The target is a bacterial glutaredoxin domain-containing protein.

Target sequence: MLDSKTTQITIYSTVWCGSCKTAKRFLSDQGFGFTEIDIEKENISREEMASMTKGLTVPQIVINSEPIGGFEDLLEYFK

Starting antibody Fv, with each chain numbered sequentially: VH: QVQLQQPGAELVQPGTSVRLSCKASGYNFITDFIHWVKQRPGQGLEWIGEIDFFFGDGNYNEKFKTKATLTVDKSSSTAYMQLSSLTSEDSAVYYCTRESIKVDTIAYWGQGTLVTVSA VL: DIQMTQSPASLSASVGETVTITCRASGNIGKNVAWYQQKQGKSPQLLVYNADNLADGVPSRFSGSESGTQYSLKINSLQPEDFGSYYCQHKSDSSLTFGSGTKLELK

The predicted pose of the binder on its target:
């Protein structure tokens, strides 16, 4: 069980990403905060994101410095 | 492979309602956003709204907020749009379409349902 | 709310010609534009996303570009199968907007 007070979560996203919106709401409903990195506003390429995460597509989620993948991976992680 | 199955046509009476279906298959739909798009004969494309399968929350173009109601049924992998108080202005093809995370926009389209509101 | 002003509304051209269709956004939207082709009687199909990326299977004679708030779809060396309607599209976190469309007719 993750503790919302000690868990650090980062989401790489874009404005138009539907599953990014769903992932953020899922985390908020679970009581977790997160840092959002909008890769277009921050001028981060998909290749640069992939070097820090598990893939070229948004969302990419990092929990306690461990990249876990996209929204489907996030759902699995919280099971 | 991703498919969105829509019925081909609906013939309906003015003043009634109709519920259009869009069955998703060939993919894990739980992370999907489904969009609905209207096209009147010889006219352009109009976005009606969107709904996510996970939470079932709809978000609408203001023009359609009182005309359309979006829902999902997770057990059947089907999205629905109900159109209310039908008039001849509602005669159109209605597409469902889904986002692709590879392109960050709508990319997969159903074949559309032709709704004809009899005069 | 961002509006997409598409021009021209209709266009006639011969096979082998090069044509350009434009959209102008009412505000700064970066690369957040897609282009769709709709052949008569068919569903729209994605041609270009993120302003200048070709979708899988789209011929290289199609290209997208942007300059400021103006976005262009260029079709080099038109083929008979290119006739139909073309739409630009912008998507935000809360809305999705299409341009009014361009009907491309082959002479």
């Amino acid at each position: 069980m993750l503790d919302s007070k000690t868990t650090q979560i980062t989401i790489y996203s874009t404005v138009w990403c539907g599953s990014c919106k769903t992932a953020k709401r899922f985390l908020s409903d679970q009581g977790f905060g997160f840092t959002e990195i909008d890769i277009e506003k921050e001028n981060i390429s998909r290749e640069e994101m992939a070097s820090m995460t598990k893939g070229l597509t948004v969302p990419q989620i990092v929990i306690n410095s461990e990249p876990i993948g996209g929204f489907e991976d996030l759902l699995e992680y919280f099971k | 492979q991703v498919q969105l199955q829509q019925p081909g046509a609906e013939l309906v009476q003015p003043g009634t309602s109709v519920r259009l279906s869009c069955k998703a298959s060939g993919y894990n739909f739980i992370t999907d956003f489904i969009h609905w798009v209207k096209q009147r004969p010889g006219q352009g494309l109009e976005w009606i709204g969107e709904i996510d399968f996970f939470f079932g929350d709809g978000n609408y173009n203001e023009k359609f907020k009182t005309k359309a109601t979006l829902t999902v049924d997770k057990s059947s992998s089907t999205a629905y749009m109900q159109l209310s108080s039908l008039t001849s202005e509602d005669s159109a093809v209605y597409y469902c379409t889904r986002e692709s995370i590879k392109v960050d926009t709508i990319a997969y389209w159903g074949q559309g349902t032709l709704v004809t509101v009899s005069a | 709310d961002i509006q997409m002003t598409q021009s021209p509304a209709s266009l006639s051209a011969s096979v082998g010609e090069t044509v350009t269709i434009t959209c102008r956004a009412s505000g700064n939207i970066g690369k957040n534009v897609a282009w769709y082709q709709q052949k008569q009687g068919k569903s729209p199909q994605l041609l270009v996303y993120n302003a200048d990326n070709l979708a899988d299977g789209v011929p290289s004679r199609f290209s997208g570009s942007e300059s400021g708030t103006q976005y262009s779809l260029k079709i080099n060396s038109l083929q008979p199968e290119d006739f139909g309607s073309y739409y630009c599209q912008h998507k935000s976190d809360s809305s999705l907007t299409f341009g009014s469309g361009t009907k491309l007719e082959l002479k």

All structures and binding outcomes here are computed predictions, with no measured affinities behind them.

## Candidate 1: light N32R

The light-chain swap N32R leaves predicted binding about level with the parent, the best design so far. In CDR-L1, both Asn32 and its replacement Arg32 rest against target Trp16, so the added length and charge bring no evident new interaction. The starting design remains the parent.

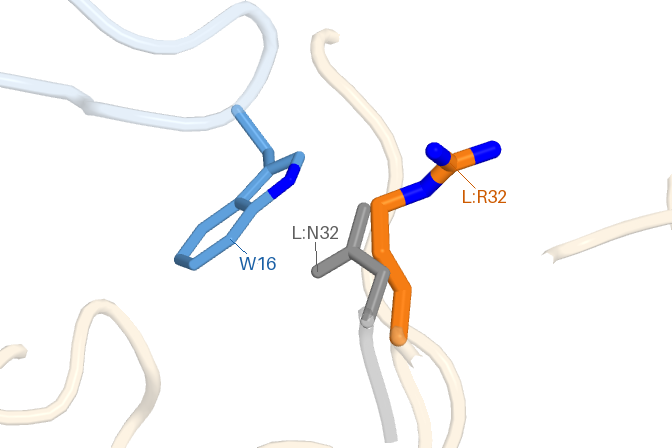
Light N32R beside target Trp16, with the old side chain in gray, the new one in orange and the target in blue. Throughout, dashed lines are the polar contacts of just the one model drawn; a bond that most other predictions lack is treated as absent in the text.

## Candidate 2: heavy D57G/E99D

Heavy D57G/E99D underperforms badly in silico and is dropped. In the parent, Asp57 of CDR-H2 forms a salt bridge with target Arg25, and Glu99 of CDR-H3 hydrogen-bonds to the backbone of target Gly18. Glycine cannot make that bridge, and the shorter aspartate may not reach that backbone. The variant cannot be placed reliably, however, and neither swap can be singled out.

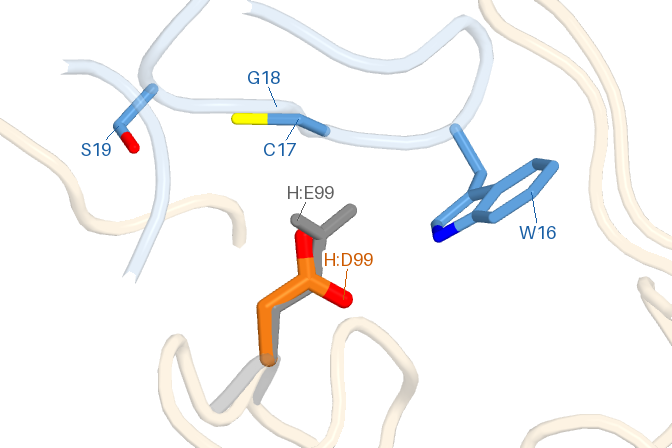
Heavy E99D, overlaid on the parent's pose, with target Trp16, Cys17, Gly18 and Ser19.

## Candidate 3: heavy F55Y, light D93V

Pairing heavy F55Y with light D93V is computed to be roughly neutral, so the parent stays. In CDR-H2, Tyr55 keeps phenylalanine's contacts with target Thr22 and Arg25 but trades Phe26 for a hydrogen bond to Asp29. In CDR-L3, Val93 meets target Trp16, whereas Asp93 touched Val15 and hydrogen-bonded through its backbone to Lys21. Heavy Glu50 and Glu99 also lose their bonds to the target, so gains and losses may cancel.

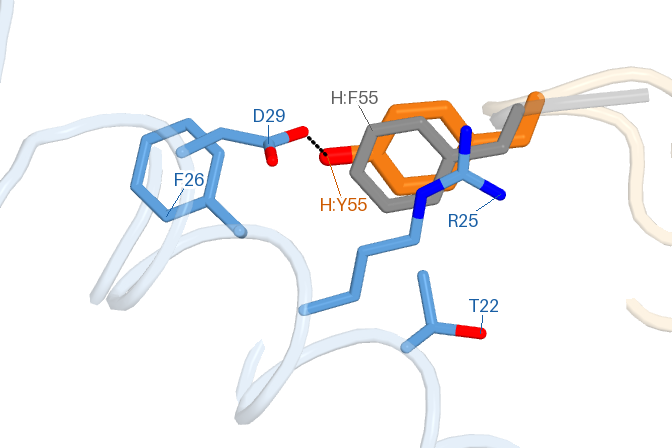
Heavy F55Y among target Thr22, Arg25, Phe26 and Asp29.

## Candidate 4: heavy F55Y/E99Y

Heavy F55Y/E99Y is predicted to bind more weakly and is set aside. Tyr55 behaves as before, while Tyr99 gives up the bond to target Gly18 and only grazes Trp16. Target Lys21 also loses contact with heavy Phe33 and Glu50. Since F55Y is tolerated in candidate 3, the likelier cause is a bulky ring where glutamate accepted a backbone hydrogen bond.

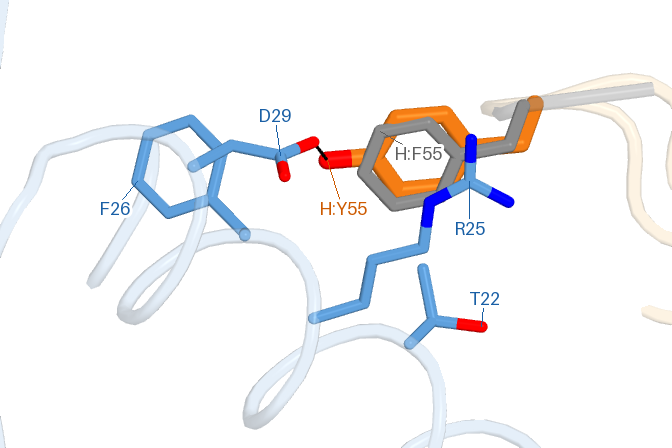
Heavy F55Y in this candidate, with target Thr22, Arg25, Phe26 and Asp29.

## Candidate 5: heavy F54Y/F55E

The CDR-H2 swaps F54Y/F55E are computed to be strongly unfavorable and are not kept. Heavy Phe54 lies against target Thr22, Phe26, Phe71 and Leu75, a largely nonpolar helical surface, of which Tyr54 retains only Thr22 and Phe26. Heavy Glu55 replaces a well-seated ring with a negative charge near target Asp29. Charge repulsion and lost packing probably both contribute.

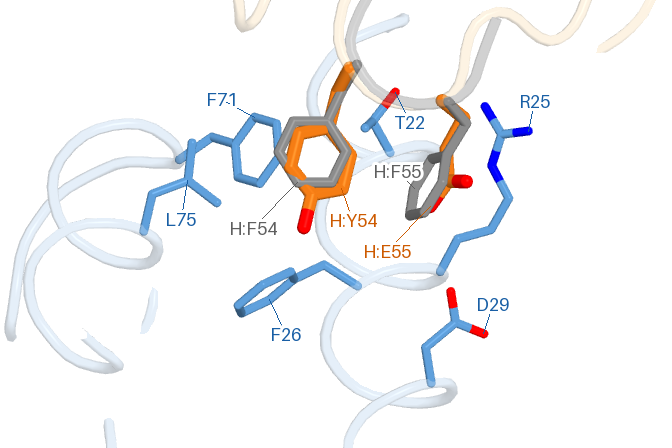
Heavy F54Y/F55E with target Thr22, Arg25, Phe26, Asp29, Phe71 and Leu75.

## Candidate 6: heavy I30V/F54N

With heavy I30V/F54N, predicted binding is far weaker, and the parent stands. No dependable binding geometry emerges. Ile30 in CDR-H1 has no consistent target contact in the parent, so suspicion falls on heavy position 54, where a small polar amide would poorly replace a ring against target Phe26, Phe71 and Leu75.

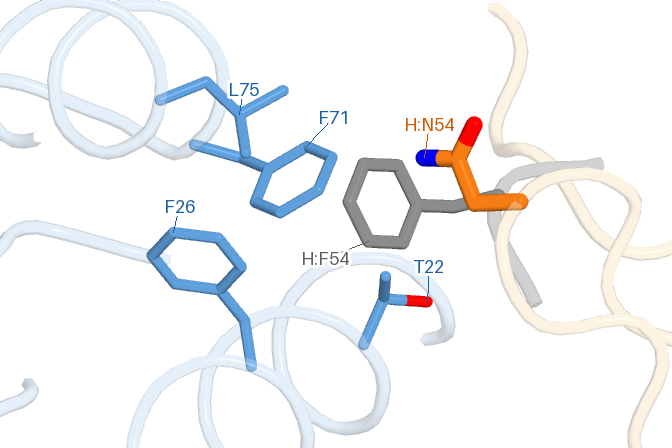
Heavy F54N facing target Thr22, Phe26, Phe71 and Leu75.

## Candidate 7: heavy I30V, light S92R

Heavy I30V with light S92R underperforms in silico and is discarded. Heavy Val30 only brushes target Leu75. In CDR-L3, Arg92 leans on target Trp16, which Ser92 scarcely reached, but heavy Glu99 loses its bond to target Gly18. The larger residue may shift the fit around this target loop, though the swaps' effects are not separated.

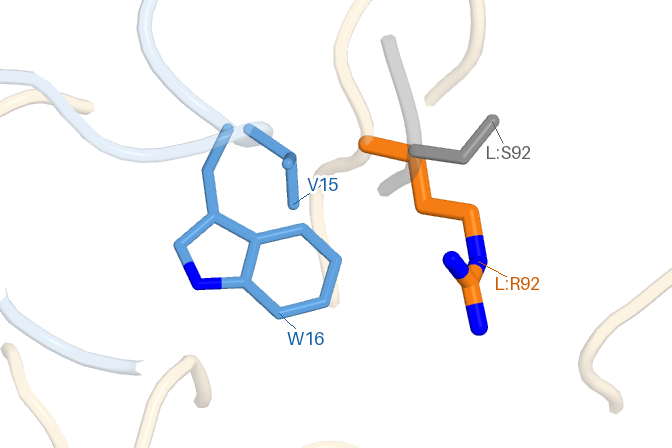
Light S92R near target Val15 and Trp16.

## Candidate 8: heavy F55L, light N32L

Heavy F55L plus light N32L is predicted to bind much more weakly, and neither is retained. In the parent, heavy Phe55 covers target Thr22, Arg25 and Phe26, and light Asn32 touches target Trp16. Leucine is hydrophobic but lacks the flat face that may suit heavy position 55. With the variant's placement uncertain, either swap could be responsible.

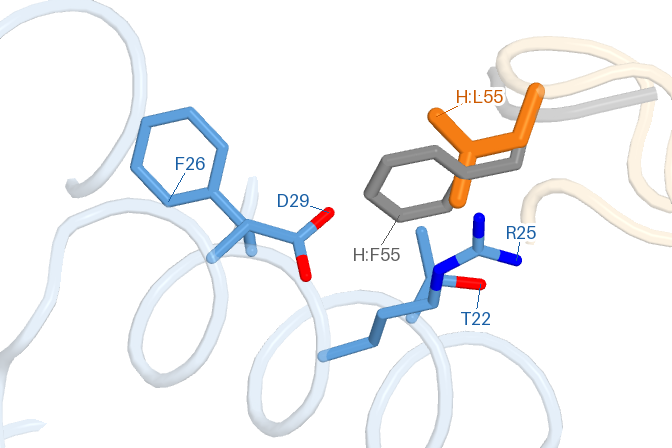
Heavy F55L, superimposed on the parent's pose, with target Thr22, Arg25, Phe26 and Asp29.

## Candidate 9: heavy I101G/K102Y

Heavy I101G/K102Y outperforms the parent in silico and replaces it. Previously, Ile101 in CDR-H3 rested on target Thr57, which Lys102 hardly reached. Now both positions hydrogen-bond through their backbones to target Arg46, heavy Gly101 pairs backbone to backbone with target Val58, and heavy Tyr102 lies against target Arg46 and Leu56. Glycine plausibly lets the loop approach while tyrosine adds packing, but the gain belongs to the pair. It comes despite heavy Asn28 losing its hold on target Glu72.

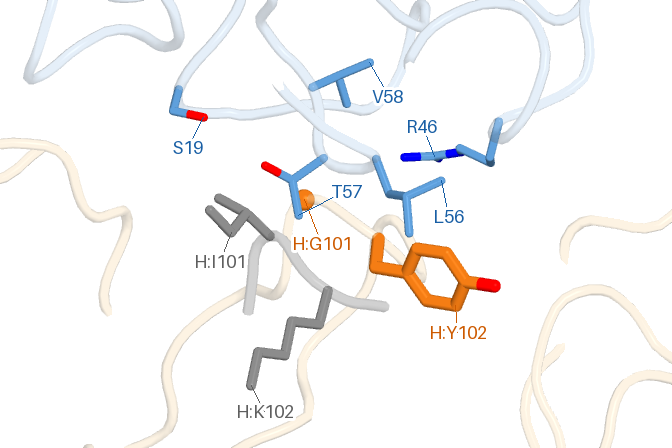
Heavy I101G/K102Y with target Ser19, Arg46, Leu56, Thr57 and Val58.

## Candidate 10: heavy E99T

On its own, heavy E99T is computed to be highly unfavorable, so Glu99 stays. Threonine loses the hydrogen bond to the backbone of target Gly18 and only skims Trp16. Renewed contact between heavy Asn28 and target Glu72 does not compensate. Alongside the aspartate and tyrosine variants, this suggests that the position needs both glutamate's reach and its carboxylate.

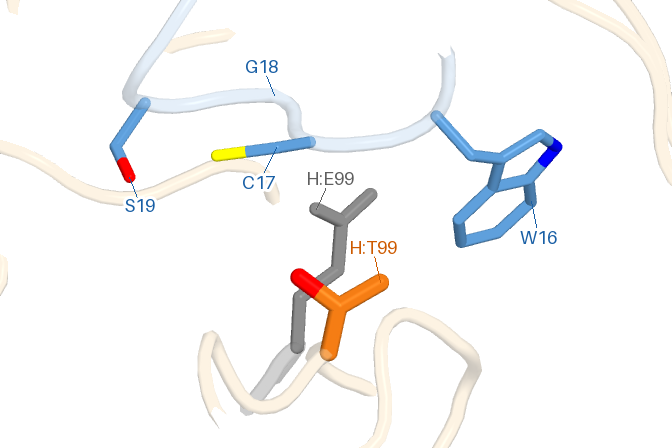
Heavy E99T beside target Trp16, Cys17, Gly18 and Ser19.

## Candidate 11: heavy F54E, light K91M

Combining heavy F54E and light K91M sharply weakens predicted binding, and the parent is unchanged. The complex cannot be modelled with confidence. Heavy Glu54 would bring a charge to the nonpolar patch around target Phe26, and light Met91 lacks the amine with which Lys91 bonds to the backbone of target Trp16. Either could be costly.

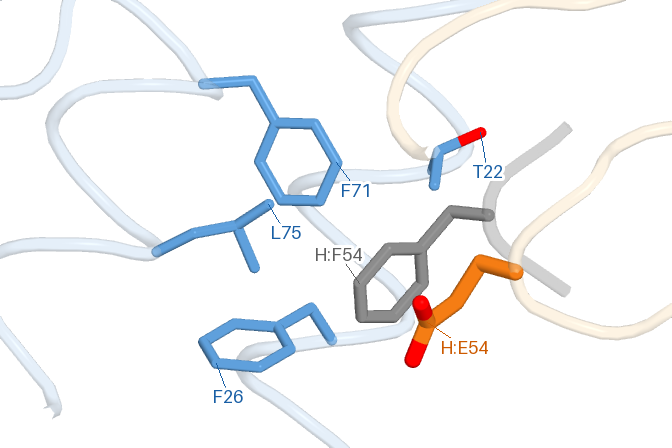
Heavy F54E with target Thr22, Phe26, Phe71 and Leu75.

## Candidate 12: heavy F33T

Heavy F33T is predicted to bind more tightly and becomes the parent. In CDR-H1, Phe33 pressed against target Gly18, whereas Thr33 only brushes Gly18, Ser19 and Thr22. The benefit seems indirect: with the ring gone, heavy His35 and Glu99 settle against target Trp16. That apparently outweighs heavy Asp52 parting from target Thr22 and heavy Phe54 from target Phe71.

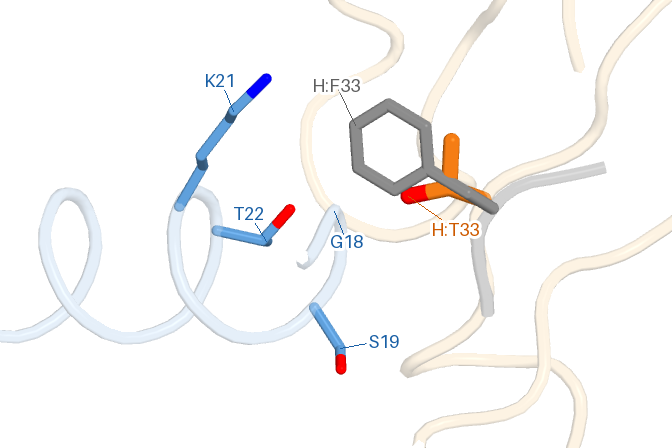
Heavy F33T near target Gly18, Ser19, Lys21 and Thr22.

## Candidate 13: heavy F54Y, light S94T

Heavy F54Y with light S94T makes little difference in silico and is not adopted. Heavy Tyr54 matches phenylalanine's contacts with target Thr22, Phe26 and Leu75, while light Thr94 loses only a marginal touch on target Lys21. Either ring appears acceptable at heavy 54, pointing to F55E as the main liability in candidate 5, although that had a different parent.

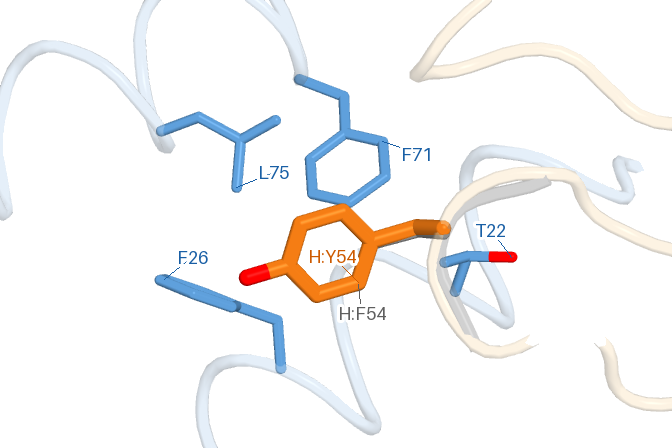
Heavy F54Y alongside target Thr22, Phe26, Phe71 and Leu75.

## Candidate 14: light S92G

Light S92G is computed to be unfavorable, and serine is kept. In this parent, the backbone of light Ser92 hydrogen-bonds to target Trp16. Gly92 makes only faint contact, and heavy His35 and light Leu96 also leave that tryptophan. New contacts, including a salt bridge from heavy Glu50 to target Lys21, do not rescue it. Serine may help hold CDR-L3 in a shape that neither glycine nor arginine preserves.

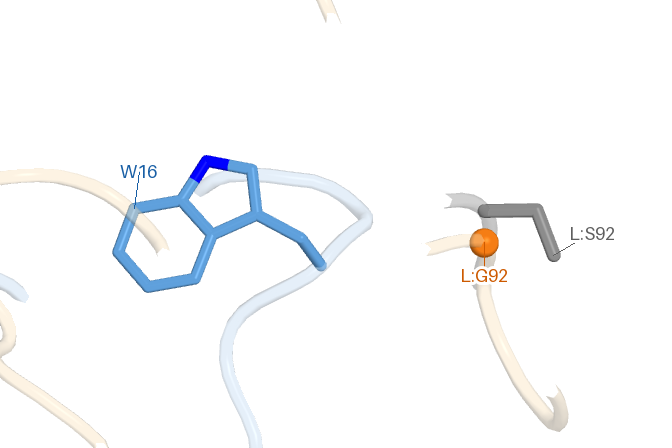
Light S92G next to target Trp16.

## Candidate 15: heavy N28G

Heavy N28G underperforms the parent in silico and is dropped. In this parent, Asn28 of CDR-H1 touches and hydrogen-bonds to target Glu72, which Gly28 hardly reaches. Farther away, heavy His35, heavy Glu99 and light Lys91 stop resting on target Trp16, although other light-chain contacts form there. The cost could reflect the lost bond or a looser loop that alters the overall fit.

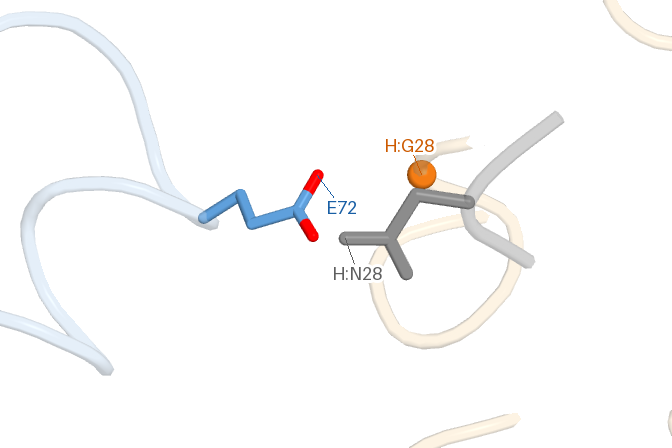
Heavy N28G opposite target Glu72.

## Candidate 16: heavy N28S/D57K

Heavy N28S/D57K gives tighter predicted binding and is carried forward as the parent. Ser28 surrenders the hydrogen bond to target Glu72, and Lys57 the salt bridge to target Arg25, each keeping only slight contact. These contacts do not explain the gain, and neither swap is isolated. Both bonds appear dispensable, which favors loop flexibility as the explanation for candidate 15 and E99D as the problem in candidate 2.

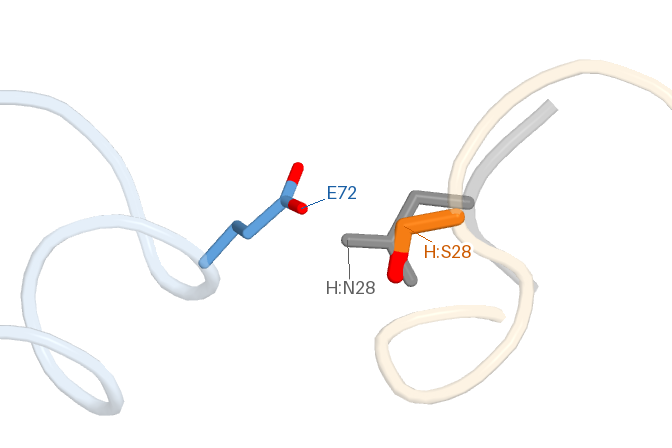
Heavy N28S with target Glu72.

## Candidate 17: heavy G101N, light D93E

Heavy G101N with light D93E underperforms by a wide margin in silico, leaving the parent in place. Heavy Asn101 keeps glycine's backbone bonds and adds contacts with target Ser19, Thr57 and Val58, while light Glu93 reproduces aspartate's contacts. However, heavy His35, heavy Glu99 and light Leu96 all come away from target Trp16. Disturbed packing there may cost more than the new contacts return, though the responsible swap is uncertain.

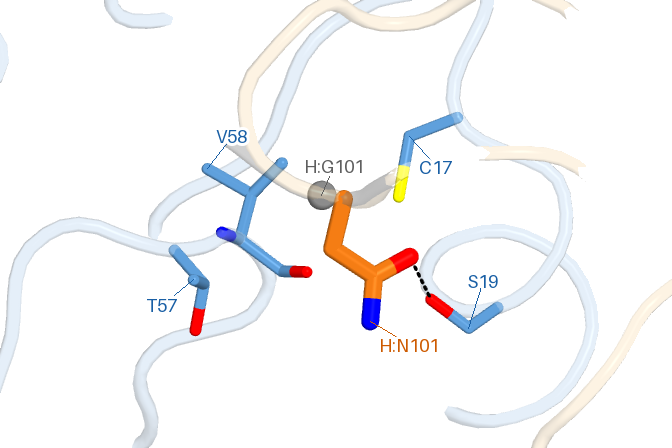
Heavy G101N among target Cys17, Ser19, Thr57 and Val58.

## Candidate 18: light K91I

Light K91I is predicted to bind more weakly and is not kept. Ile91 in CDR-L3 touches target Trp16 as lysine did, but heavy His35 and light Leu96 lose contact with it. The branched side chain may fit this site less well than flexible lysine. A salt bridge gained between heavy Asp104 and target Arg46 does not offset the change.

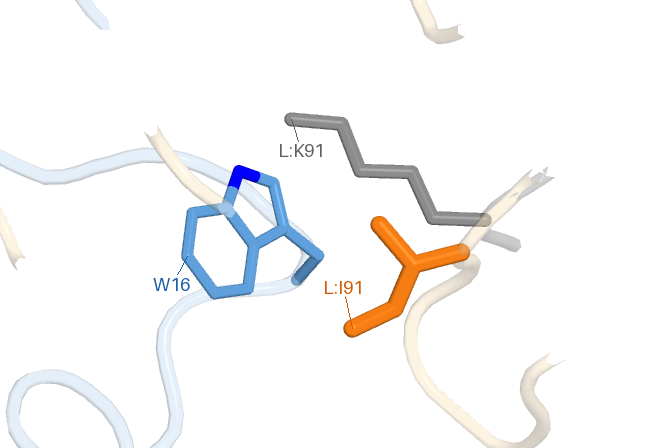
Light K91I beside target Trp16.

## The resulting design

Candidate 16 is the best overall and is predicted to bind far more tightly than the start, with a confidently modelled interface. It carries heavy N28S/F33T/D57K/I101G/K102Y and an unchanged light chain.

Final sequence: VH: QVQLQQPGAELVQPGTSVRLSCKASGYSFITDTIHWVKQRPGQGLEWIGEIDFFFGKGNYNEKFKTKATLTVDKSSSTAYMQLSSLTSEDSAVYYCTRESGYVDTIAYWGQGTLVTVSA VL: DIQMTQSPASLSASVGETVTITCRASGNIGKNVAWYQQKQGKSPQLLVYNADNLADGVPSRFSGSESGTQYSLKINSLQPEDFGSYYCQHKSDSSLTFGSGTKLELK

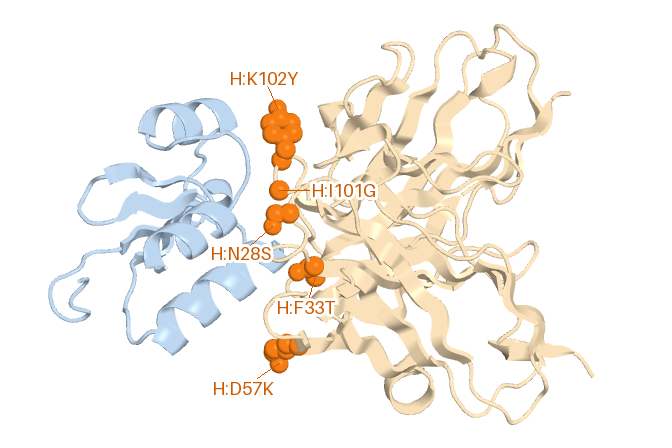
The whole final complex, with the target in pale blue, the binder in pale orange and side chains that differ from the start as orange spheres.

## What this target wants from a binder

The predictions favor surrounding target Trp16 with heavy His35 and Glu99 and light Lys91 and Leu96, helped by a small threonine at heavy 33 and serine at light 92. Heavy 99 is best left as glutamate, which also reaches the backbone of target Gly18. Nearby, light Asp93 meets target Val15 and Lys21, and heavy Asp104 bonds to target Thr14.

At target Arg46, Leu56 and Val58, the favored combination is glycine at heavy 101 and tyrosine at 102, supplying backbone hydrogen bonds and ring packing. On the helical surface around target Thr22 and Phe26, the predictions favor aromatic residues at heavy 54 and 55, with phenylalanine retained and tyrosine apparently tolerated.

The computed results argue against replacing heavy Glu99, against glycine at heavy 28 or light 92, and against isoleucine at light 91. Less directly, paired swaps warn against nonaromatic residues at heavy 54 and 55, particularly an acid near target Asp29, and against asparagine at heavy 101. Added hydrogen bonds and salt bridges are an unreliable guide to predicted affinity, especially when they come at the expense of the fit around target Trp16.